# Fitting a nanobody to a bacterial RNase H domain

A tryptophan, the largest of the amino acids, sits on a helix in the site where this nanobody met its target, a bacterial RNase H type-1 domain-containing protein. The site also takes in a neighboring helix, a loop and a strand. All structures and outcomes described here were computed by a model, and none was tested in the lab.

The target sequence: MSKVLIYTDGGARNNPGPAGAGVIAYEGQRKLFEIKKFLGERTNNAAEYEAVILALTEAKRRGYASREIEVRMDSELIQRQLTDEYQIKEETLWPKYMKVHNLLVAHFPHVRFIHVPREENREADKLVNEAIDEGE

The starting nanobody: EVQLVESGGGVVQPGGSLRLSCAASGSLFRRSNMYWYRQAAGIERELIATIYRSGGTLYVDSVKGRFTISRDNSENTMYLQMNSLRAEDTGLYYCAALDVVDRTVTTYWGQGTLVTVSS

Structure prediction before any mutation:
Amino acid sequence: MSKVLIYTDGGARNNPGPAGAGVIAYEGQRKLFEIKKFLGERTNNAAEYEAVILALTEAKRRGYASREIEVRMDSELIQRQLTDEYQIKEETLWPKYMKVHNLLVAHFPHVRFIHVPREENREADKLVNEAIDEGE
Amino acid sequence: EVQLVESGGGVVQPGGSLRLSCAASGSLFRRSNMYWYRQAAGIERELIATIYRSGGTLYVDSVKGRFTISRDNSENTMYLQMNSLRAEDTGLYYCAALDVVDRTVTTYWGQGTLVTVSS
């Protein structure tokens, strides 16, 4: 089975503060793409959502949208919001949640959102830190 | 099996009101958050309002203050009260329920009900 594994992470210093998104995607052991992006001023949770948006947008651009996709993240809160297990109480996150849902509905029939321990998300975390360091 | 049926669409003048209904079958309604989507000609469907099982609601900015989403769990029915309608509200309105099984998100859709706002 050839699923696409996408690791996402987002974070901000001082929350809110300088923020970055990190994305890395694999098929088996083969790296498909990676993204690091400085986001400017964001909260941690906003940065996490922006990383997911970037990941799905790039997966679509590369023609992976119809594949079986697993999006892995170390934020349990964001994972449970994306799977409708938790209500979104912070109104400023709602536009980002809606962007993810619009992408899923339009282009991604086979996506899972998986919470992973932080130590399993180190590569994406490294990209976040690089993005912030380079954009400050 | 899950079936969602929208009703209440029609033609209305700018400034007018409509109330859309979404009747559901099966147990999905009671366990699910519910959604209204809108599709204008030539664009993709866009989420416009959400109502959680708990009654919490979320709206896009373009409909805030004009549209009200509600649910009646005893009738397995969701509603969208649309007031102060504008020409840009014209489109097909879909209800949806998201079913999450084994972390996989599956969307169930109604057939859509057409709303036309024209003078």
């Amino acid at each position: 089975m050839s699923k696409v594994l996408i690791y996402t992470d987002g974070g901000a210093r001082n929350n809110p503060g300088p923020a970055g998104a990190g994305v890395i995607a694999y098929e088996g052991q083969r790296k498909l793409f990676e993204i690091k992006k400085f986001l400017g001023e964001r909260t941690n949770n906003a940065a996490e959502y922006e990383a997911v948006i970037l990941a799905l947008t790039e997966a679509k651009r590369r023609g992976y949208a119809s594949r079986e996709i697993e999006v892995r993240m170390d934020s349990e809160l964001i994972q449970r919001q994306l799977t409708d297990e938790y209500q979104i109480k912070e109104e400023t996150l709602w536009p980002k949640y809606m962007k993810v849902h619009n992408l899923l509905v339009a282009h991604f029939p086979h996506v899972r959102f998986i919470h992973v321990p932080r130590e399993e998300n180190r590569e994406a975390d490294k990209l976040v830190n690089e993005a912030i360091d380079e954009g400050e | 099996e899950v079936q969602l049926v929208e009703s209440g669409g029609g033609v209305v003048q700018p400034g007018g009101s409509l109330r859309l209904s979404c009747a559901a079958s099966g147990s999905l309604f009671r366990r699910s958050n519910m959604y209204w989507y809108r599709q204008a000609a030539g664009i993709e469907r866009e989420l416009i309002a959400t109502i959680y099982r708990s009654g919490g609601t979320l709206y896009v900015d373009s409909v805030k203050g004009r549209f009200t989403i509600s649910r009646d769990n005893s009738e397995n029915t969701m509603y969208l009260q649309m007031n102060s309608l504008r020409a840009e509200d014209t489109g097909l309105y879909y209800c949806a329920a998201l079913d999450v099984v084994d972390r996989t998100v599956t969307t169930y859709w109604g057939q859509g009900t057409l709303v036309t706002v024209s003078s």

Residues are numbered sequentially along each chain, not by an antibody scheme. Each design was made from the template, meaning the best design up to that point, and compared with it. Mutations always refer to the nanobody, whose three binding loops are CDR1, CDR2 and CDR3.

## 1. V100T

V100 in CDR3 rested against the target's T83 and was replaced with threonine, its polar lookalike. Predicted binding was essentially unchanged, and the template stayed. T100 kept the contact and added a hydrogen bond to the T83 backbone, while the nanobody's N33 lost one to the backbone of target D84. The two effects may have cancelled.

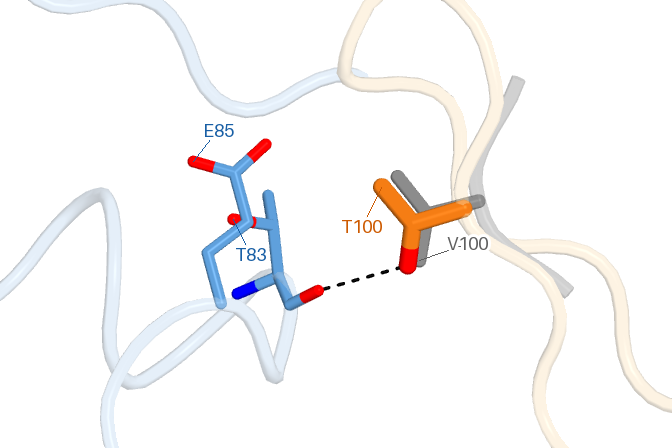
V100T beside target T83 and E85, with the old side chain in gray, the new one in orange and target residues in blue. Each close-up shows one of several predicted models, with close polar atoms joined by dashes; some don't hold up in repeat predictions, and the text doesn't count them.

## 2. G56I and T107Y

G56 in CDR2 only grazed target Q87, and T107 in CDR3 had no consistent partner. Changing them to isoleucine and tyrosine brought a predicted gain, and both were carried forward.

I56 still made little contact, but Y107 hydrogen-bonded to target H101 and lay against target V105. The nanobody's N33 lost its backbone bond to target D84. The tyrosine's longer reach is the likelier source of the gain, although the mutations were not separated.

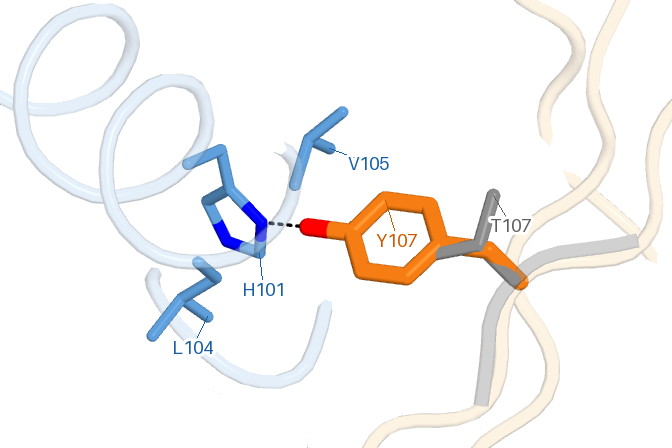
T107Y with target H101, L104 and V105.

## 3. L58I

L58 in CDR2, which leaned on the target's tryptophan, W94, became isoleucine. Predicted affinity increased, making this the new template. I58 touched target Y97 and M98 as well as W94. Moving the side chain's branch point apparently improved the fit to this hydrophobic patch, enough to outweigh hydrogen bonds lost by the nanobody's Y35, Y52 and T104.

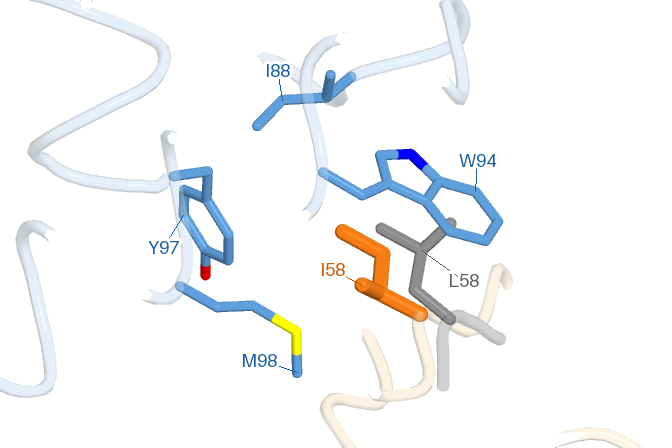
L58I among target I88, W94, Y97 and M98.

## 4. L98M and Y107H

In CDR3, methionine replaced L98, which skimmed target T83, D84 and H101, and histidine replaced Y107, the partner of target H101 and V105. Predicted binding held about level, and neither was kept.

M98 pressed more closely on the same neighbors, and the nanobody's L47 reached target H101. The new histidine stayed against target V105 but lacked the hydrogen bond. Either a ring was sufficient there, or the added packing compensated.

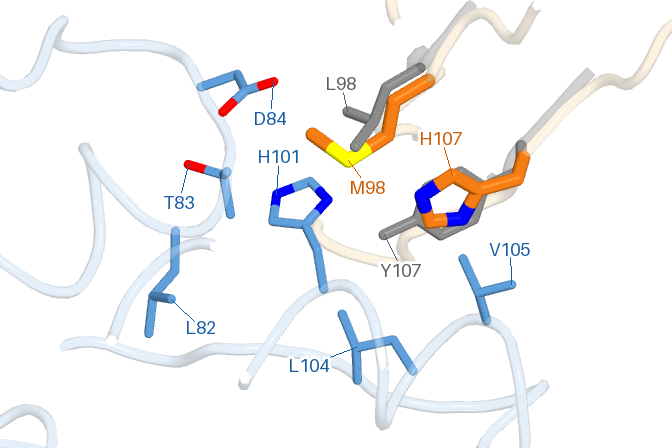
L98M and Y107H with target T83, D84, H101 and V105.

## 5. V100Q and Y107I

V100, next to target T83, became glutamine, while Y107, on target H101 and V105, became isoleucine. The result was a large predicted loss, and the template stood.

Q100 still touched T83, but I107 had no bond to H101 and hardly reached target V105. CDR3 also lost its salt bridge to target R112 and its contact with target F113. Removing the ring is a plausible cause, though glutamine may have contributed.

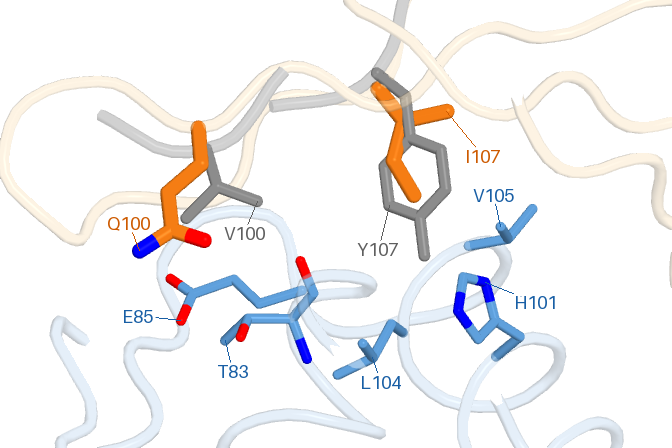
V100Q and Y107I with target T83, H101 and V105.

## 6. N33R

N33 in CDR1 sat against target D84 and, in this template, hydrogen-bonded to its backbone. With arginine there, predicted affinity decreased sharply, so the mutation was dropped.

The contacts do not readily explain this. R33 formed a salt bridge with D84 and a hydrogen bond to target Y97, and the nanobody's Y35 and Y52 regained their bonds. However, its I58 lost contact with Y97, so the long side chain may have disturbed nearby packing.

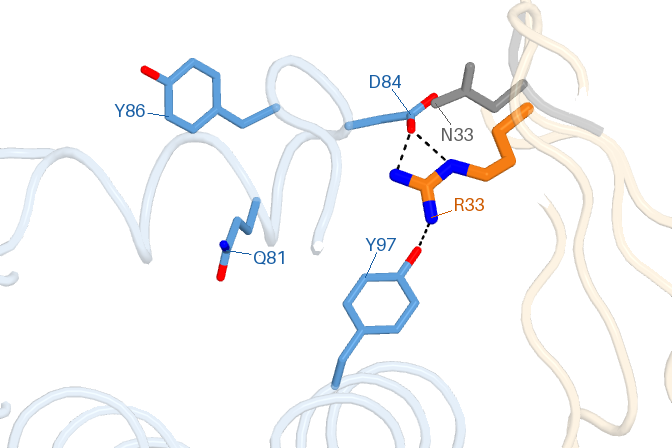
N33R with target Q81, D84, Y86 and Y97.

## 7. S54T

S54 in CDR2, hydrogen-bonded to target Q87, was changed to threonine. This made no clear difference to predicted binding, and serine stayed. T54 lost the bond and only brushed Q87, suggesting that the bond was worth little, as is common when water can take a partner's place.

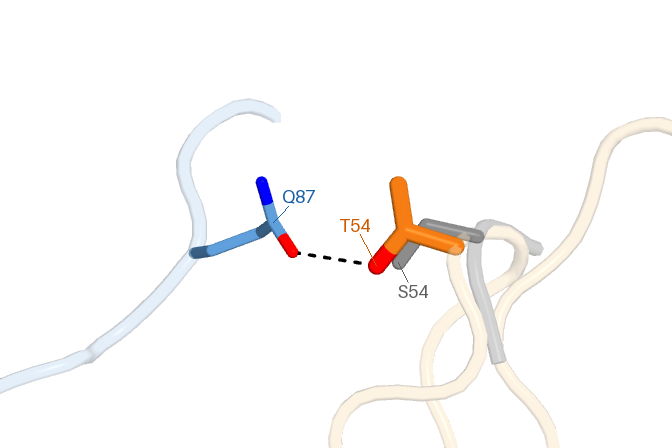
S54T beside target Q87.

## 8. V105L

The nanobody's V105, in CDR3, lay against F113 on the target's strand. Lengthening it to leucine improved predicted binding, and L105 joined the template. Its partner was still F113, so no new contact accounts for the gain. The larger hydrophobic side chain probably filled the space beside the ring better.

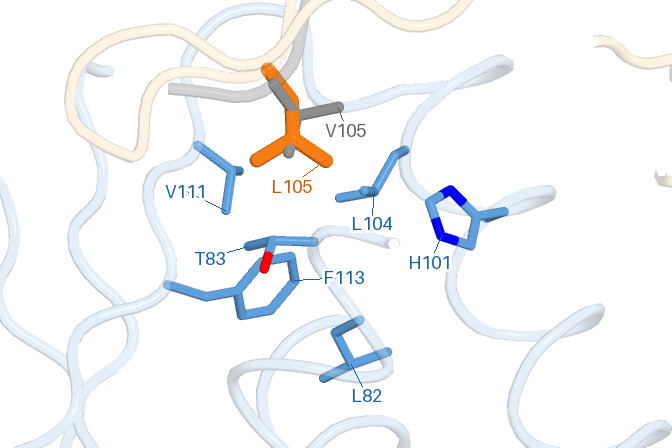
V105L with target F113 and nearby L82, L104 and V111.

## 9. Y59S and L98Y

Y59 in CDR2, on the fringe of target W94 and M98, became serine, and L98, now against target D84, became tyrosine. Predicted binding was greatly reduced, and both were discarded.

S59 remained peripheral, while Y98 leaned on target H101 instead of D84. These small shifts leave the cause unclear. The new ring may have been too bulky, or Y59 may have supported the nanobody's own structure.

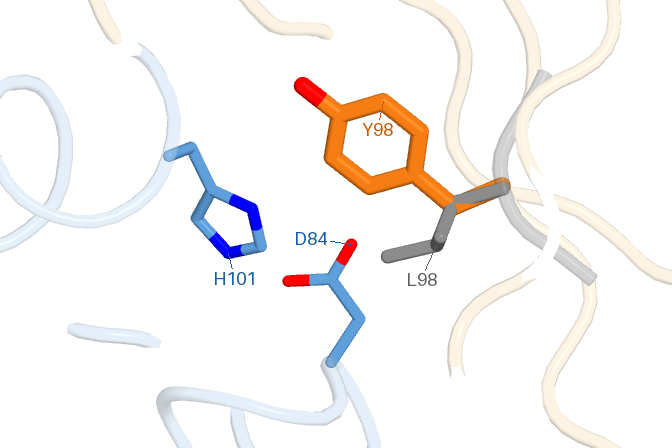
L98Y with target D84 and H101.

## 10. Y52V

Y52 in CDR2 lay against target Q87 and was shortened to valine. A large predicted loss followed, so tyrosine stayed. V52 made no lasting contact with the target. The nanobody's N33 also lost its backbone bond to target D84, and its I58 left target Y97, which bonded to Y35 instead. Valine seems too short to reach the target's loop and help seat its neighbors.

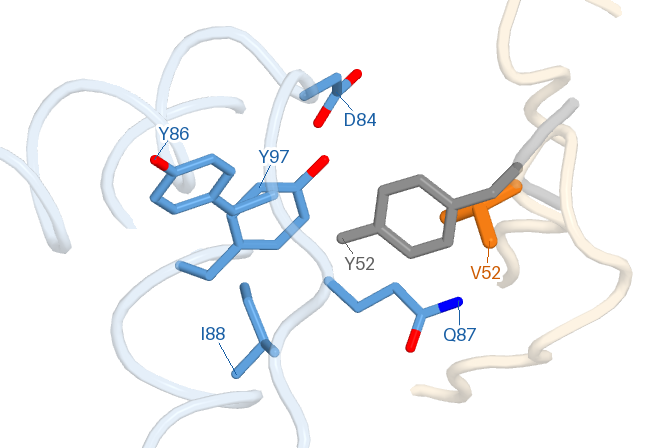
Y52V with target D84, Q87, I88 and Y97.

## 11. L98I

L98, in contact with target D84, was swapped for isoleucine. Predicted affinity stayed about the same, as did the template. I98 made only glancing contact with target D84 and H101, which suggests that close packing at this position contributed little.

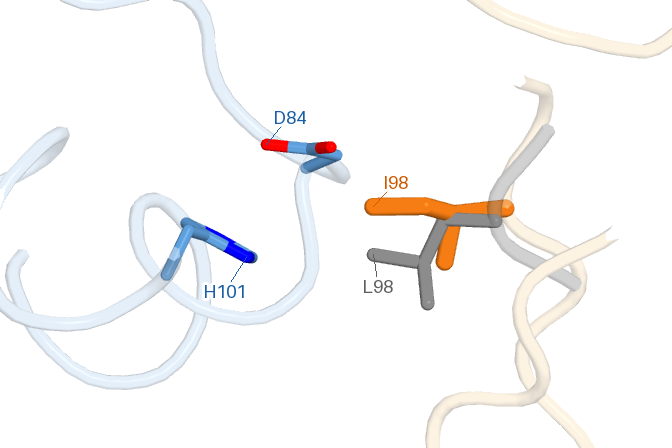
L98I beside target D84 and H101.

## 12. I58L and L105M

I58, by now touching target I88, W94, Y97 and M98, returned to leucine, and L105, on target F113, became methionine. There was no clear predicted gain or loss, and neither was adopted.

L58 lost I88 and M98, whereas M105 added target T83 and L104. The nanobody's D102 lost its salt bridge to target R112. Since isoleucine beat leucine in design 3, methionine may have offset a cost at position 58.

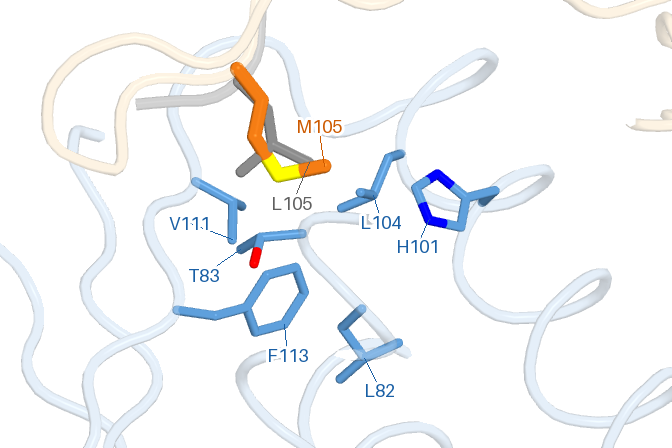
L105M with target T83, L104 and F113.

## 13. N33S and I56G

N33, bonded to both the backbone and side chain of target D84, became serine. I56, which had settled against target Q87, returned to glycine. Predicted affinity increased, and the template took both mutations.

S33 kept the packing and side-chain bond with D84 but not the backbone bond, and G56 scarcely met Q87. Contacts alone do not explain the gain. A smaller residue may fit better beside D84, consistent with the arginine result, but removing I56 could also have helped.

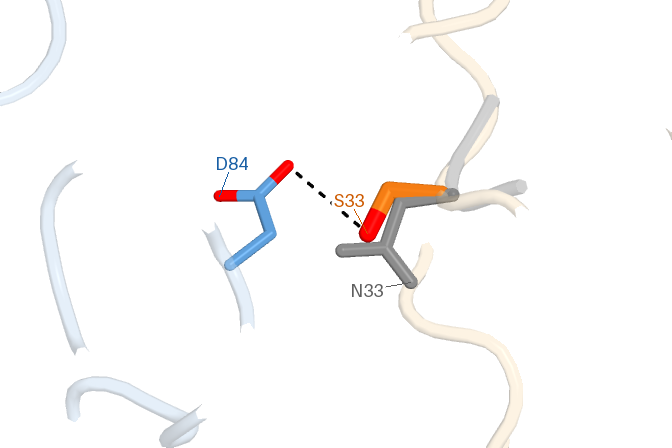
N33S beside target D84.

## 14. I58K and Y107T

Lysine replaced I58 in the hydrophobic patch around target W94, and threonine replaced Y107, which touched target H101, L104 and V105. Predicted affinity decreased steeply, and the template was retained.

K58 kept W94, formed a salt bridge with target E91 and bonded to the backbone of target I88, but gave up target Y97 and M98. The nanobody's L47 shifted from M98 to W94, and T107 made almost no contact. The new polar bonds apparently could not repay the losses at one or both positions.

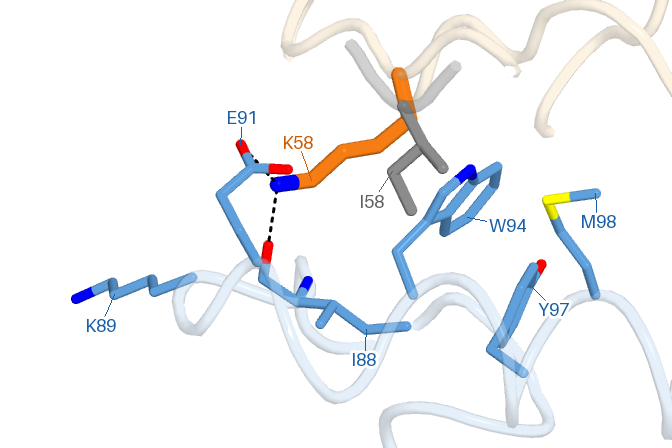
I58K with target I88, E91, W94, Y97 and M98.

## 15. T57V

T57 in CDR2 had only faint contact with target Q87 and W94. Changing it to valine left predicted binding much as it was, and the mutation was not kept. V57 merely skimmed W94, so the hydroxyl it lacked probably mattered little to the interface.

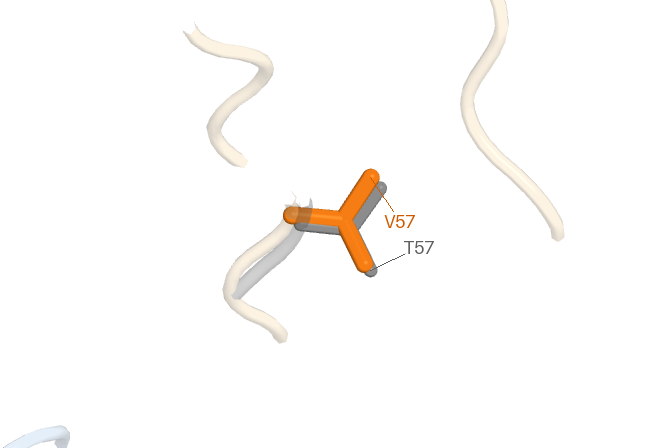
T57V, with no target residue near enough to be drawn.

## 16. T50N and R103H

T50 in CDR2, just within reach of target Y97, became asparagine. R103 in CDR3, resting on target I114 near the positive charge of target R112, became histidine. Predicted binding was roughly unchanged, so the template stayed.

The nanobody's N50 and Y35 both hydrogen-bonded to Y97, and H103 kept I114 without the close pairing of like charges. The contacts do not show why these seemingly helpful changes brought no benefit.

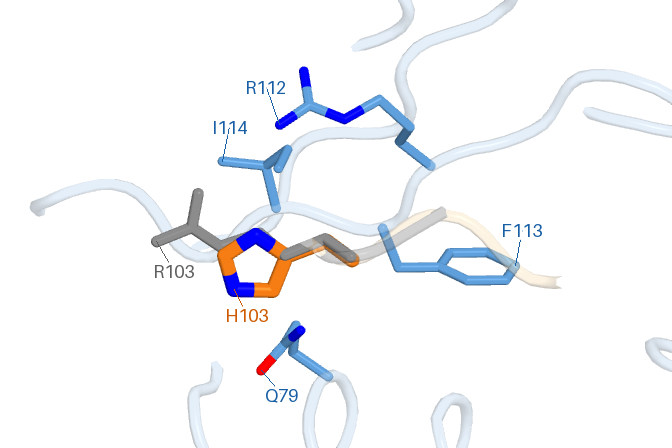
R103H with target Q79, R112, F113 and I114.

## 17. Y35T and G56N

Y35 in CDR1, hydrogen-bonded to target D84, became threonine, and G56, at the edge of target Q87, became asparagine. Predicted affinity hardly moved, and neither was carried forward.

T35 lost touch with the target, while N56 lay against Q87 and bonded to it. Elsewhere, the nanobody gained packing with target D84 and V105 but lost contacts with target I88. Gains and losses may have balanced.

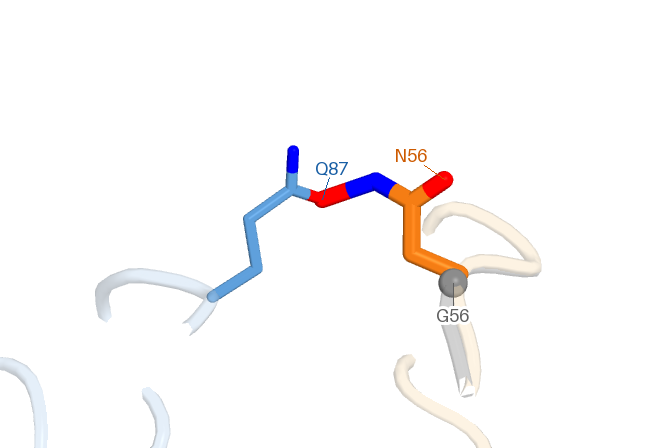
G56N beside target Q87.

## 18. L105V and Y107T

L105, on target F113, and Y107, on target H101, L104 and V105, both reverted to their starting residues. Predicted binding was strongly reduced, and the template stood. The valine still touched F113, but the threonine lost the H101 bond and nearly all packing. In light of designs 2 and 8, both smaller side chains probably contributed.

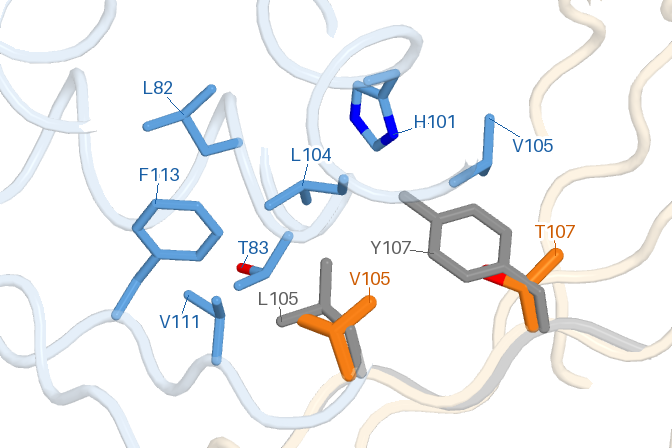
L105V and Y107T with target H101, L104, V105 and F113.

## What the predictions favor

The best design overall was design 13. It differed from the start by N33S, L58I, V105L and T107Y, with a large predicted gain in binding and a confidently modelled interface.

Its sequence: EVQLVESGGGVVQPGGSLRLSCAASGSLFRRSSMYWYRQAAGIERELIATIYRSGGTIYVDSVKGRFTISRDNSENTMYLQMNSLRAEDTGLYYCAALDVVDRTLTYYWGQGTLVTVSS

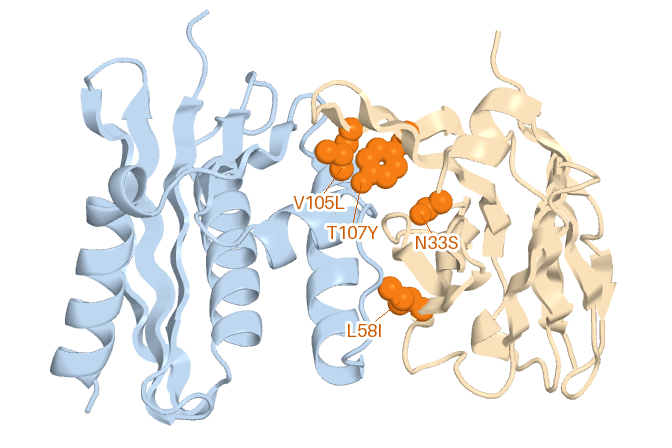
The final complex, with the target in pale blue, the nanobody in pale orange and the side chains that differ from the start as orange spheres.

The predictions favor well-fitted hydrophobic and aromatic side chains. On the nanobody, that means isoleucine at 58 for the patch around target W94, and leucine, or possibly methionine, at 105 for target F113. Tyrosine at 52 reaches the target's loop at D84, Q87 and I88. A ring at 107 appears to suit target H101, L104 and V105, although that position was never changed alone. Beside target D84, a small polar residue is favored at 33.

The framework completes the modelled interface. Its Y37 and W109 meet target V105, its L47 and V60 cover target M98, and its K64 pairs with target E91. None of these was mutated, so their importance remains untested. Conservative swaps at nanobody positions 54, 57, 98 and 100 made little predicted difference.

The predictions argue against arginine at 33 and valine at 52. Less certainly, because the mutations came in pairs, they also disfavor lysine at 58, removing the ring at 107, and combining Y59S with L98Y. Extra hydrogen bonds and salt bridges often brought no predicted gain, so against this target they are best sought where they leave the packing intact.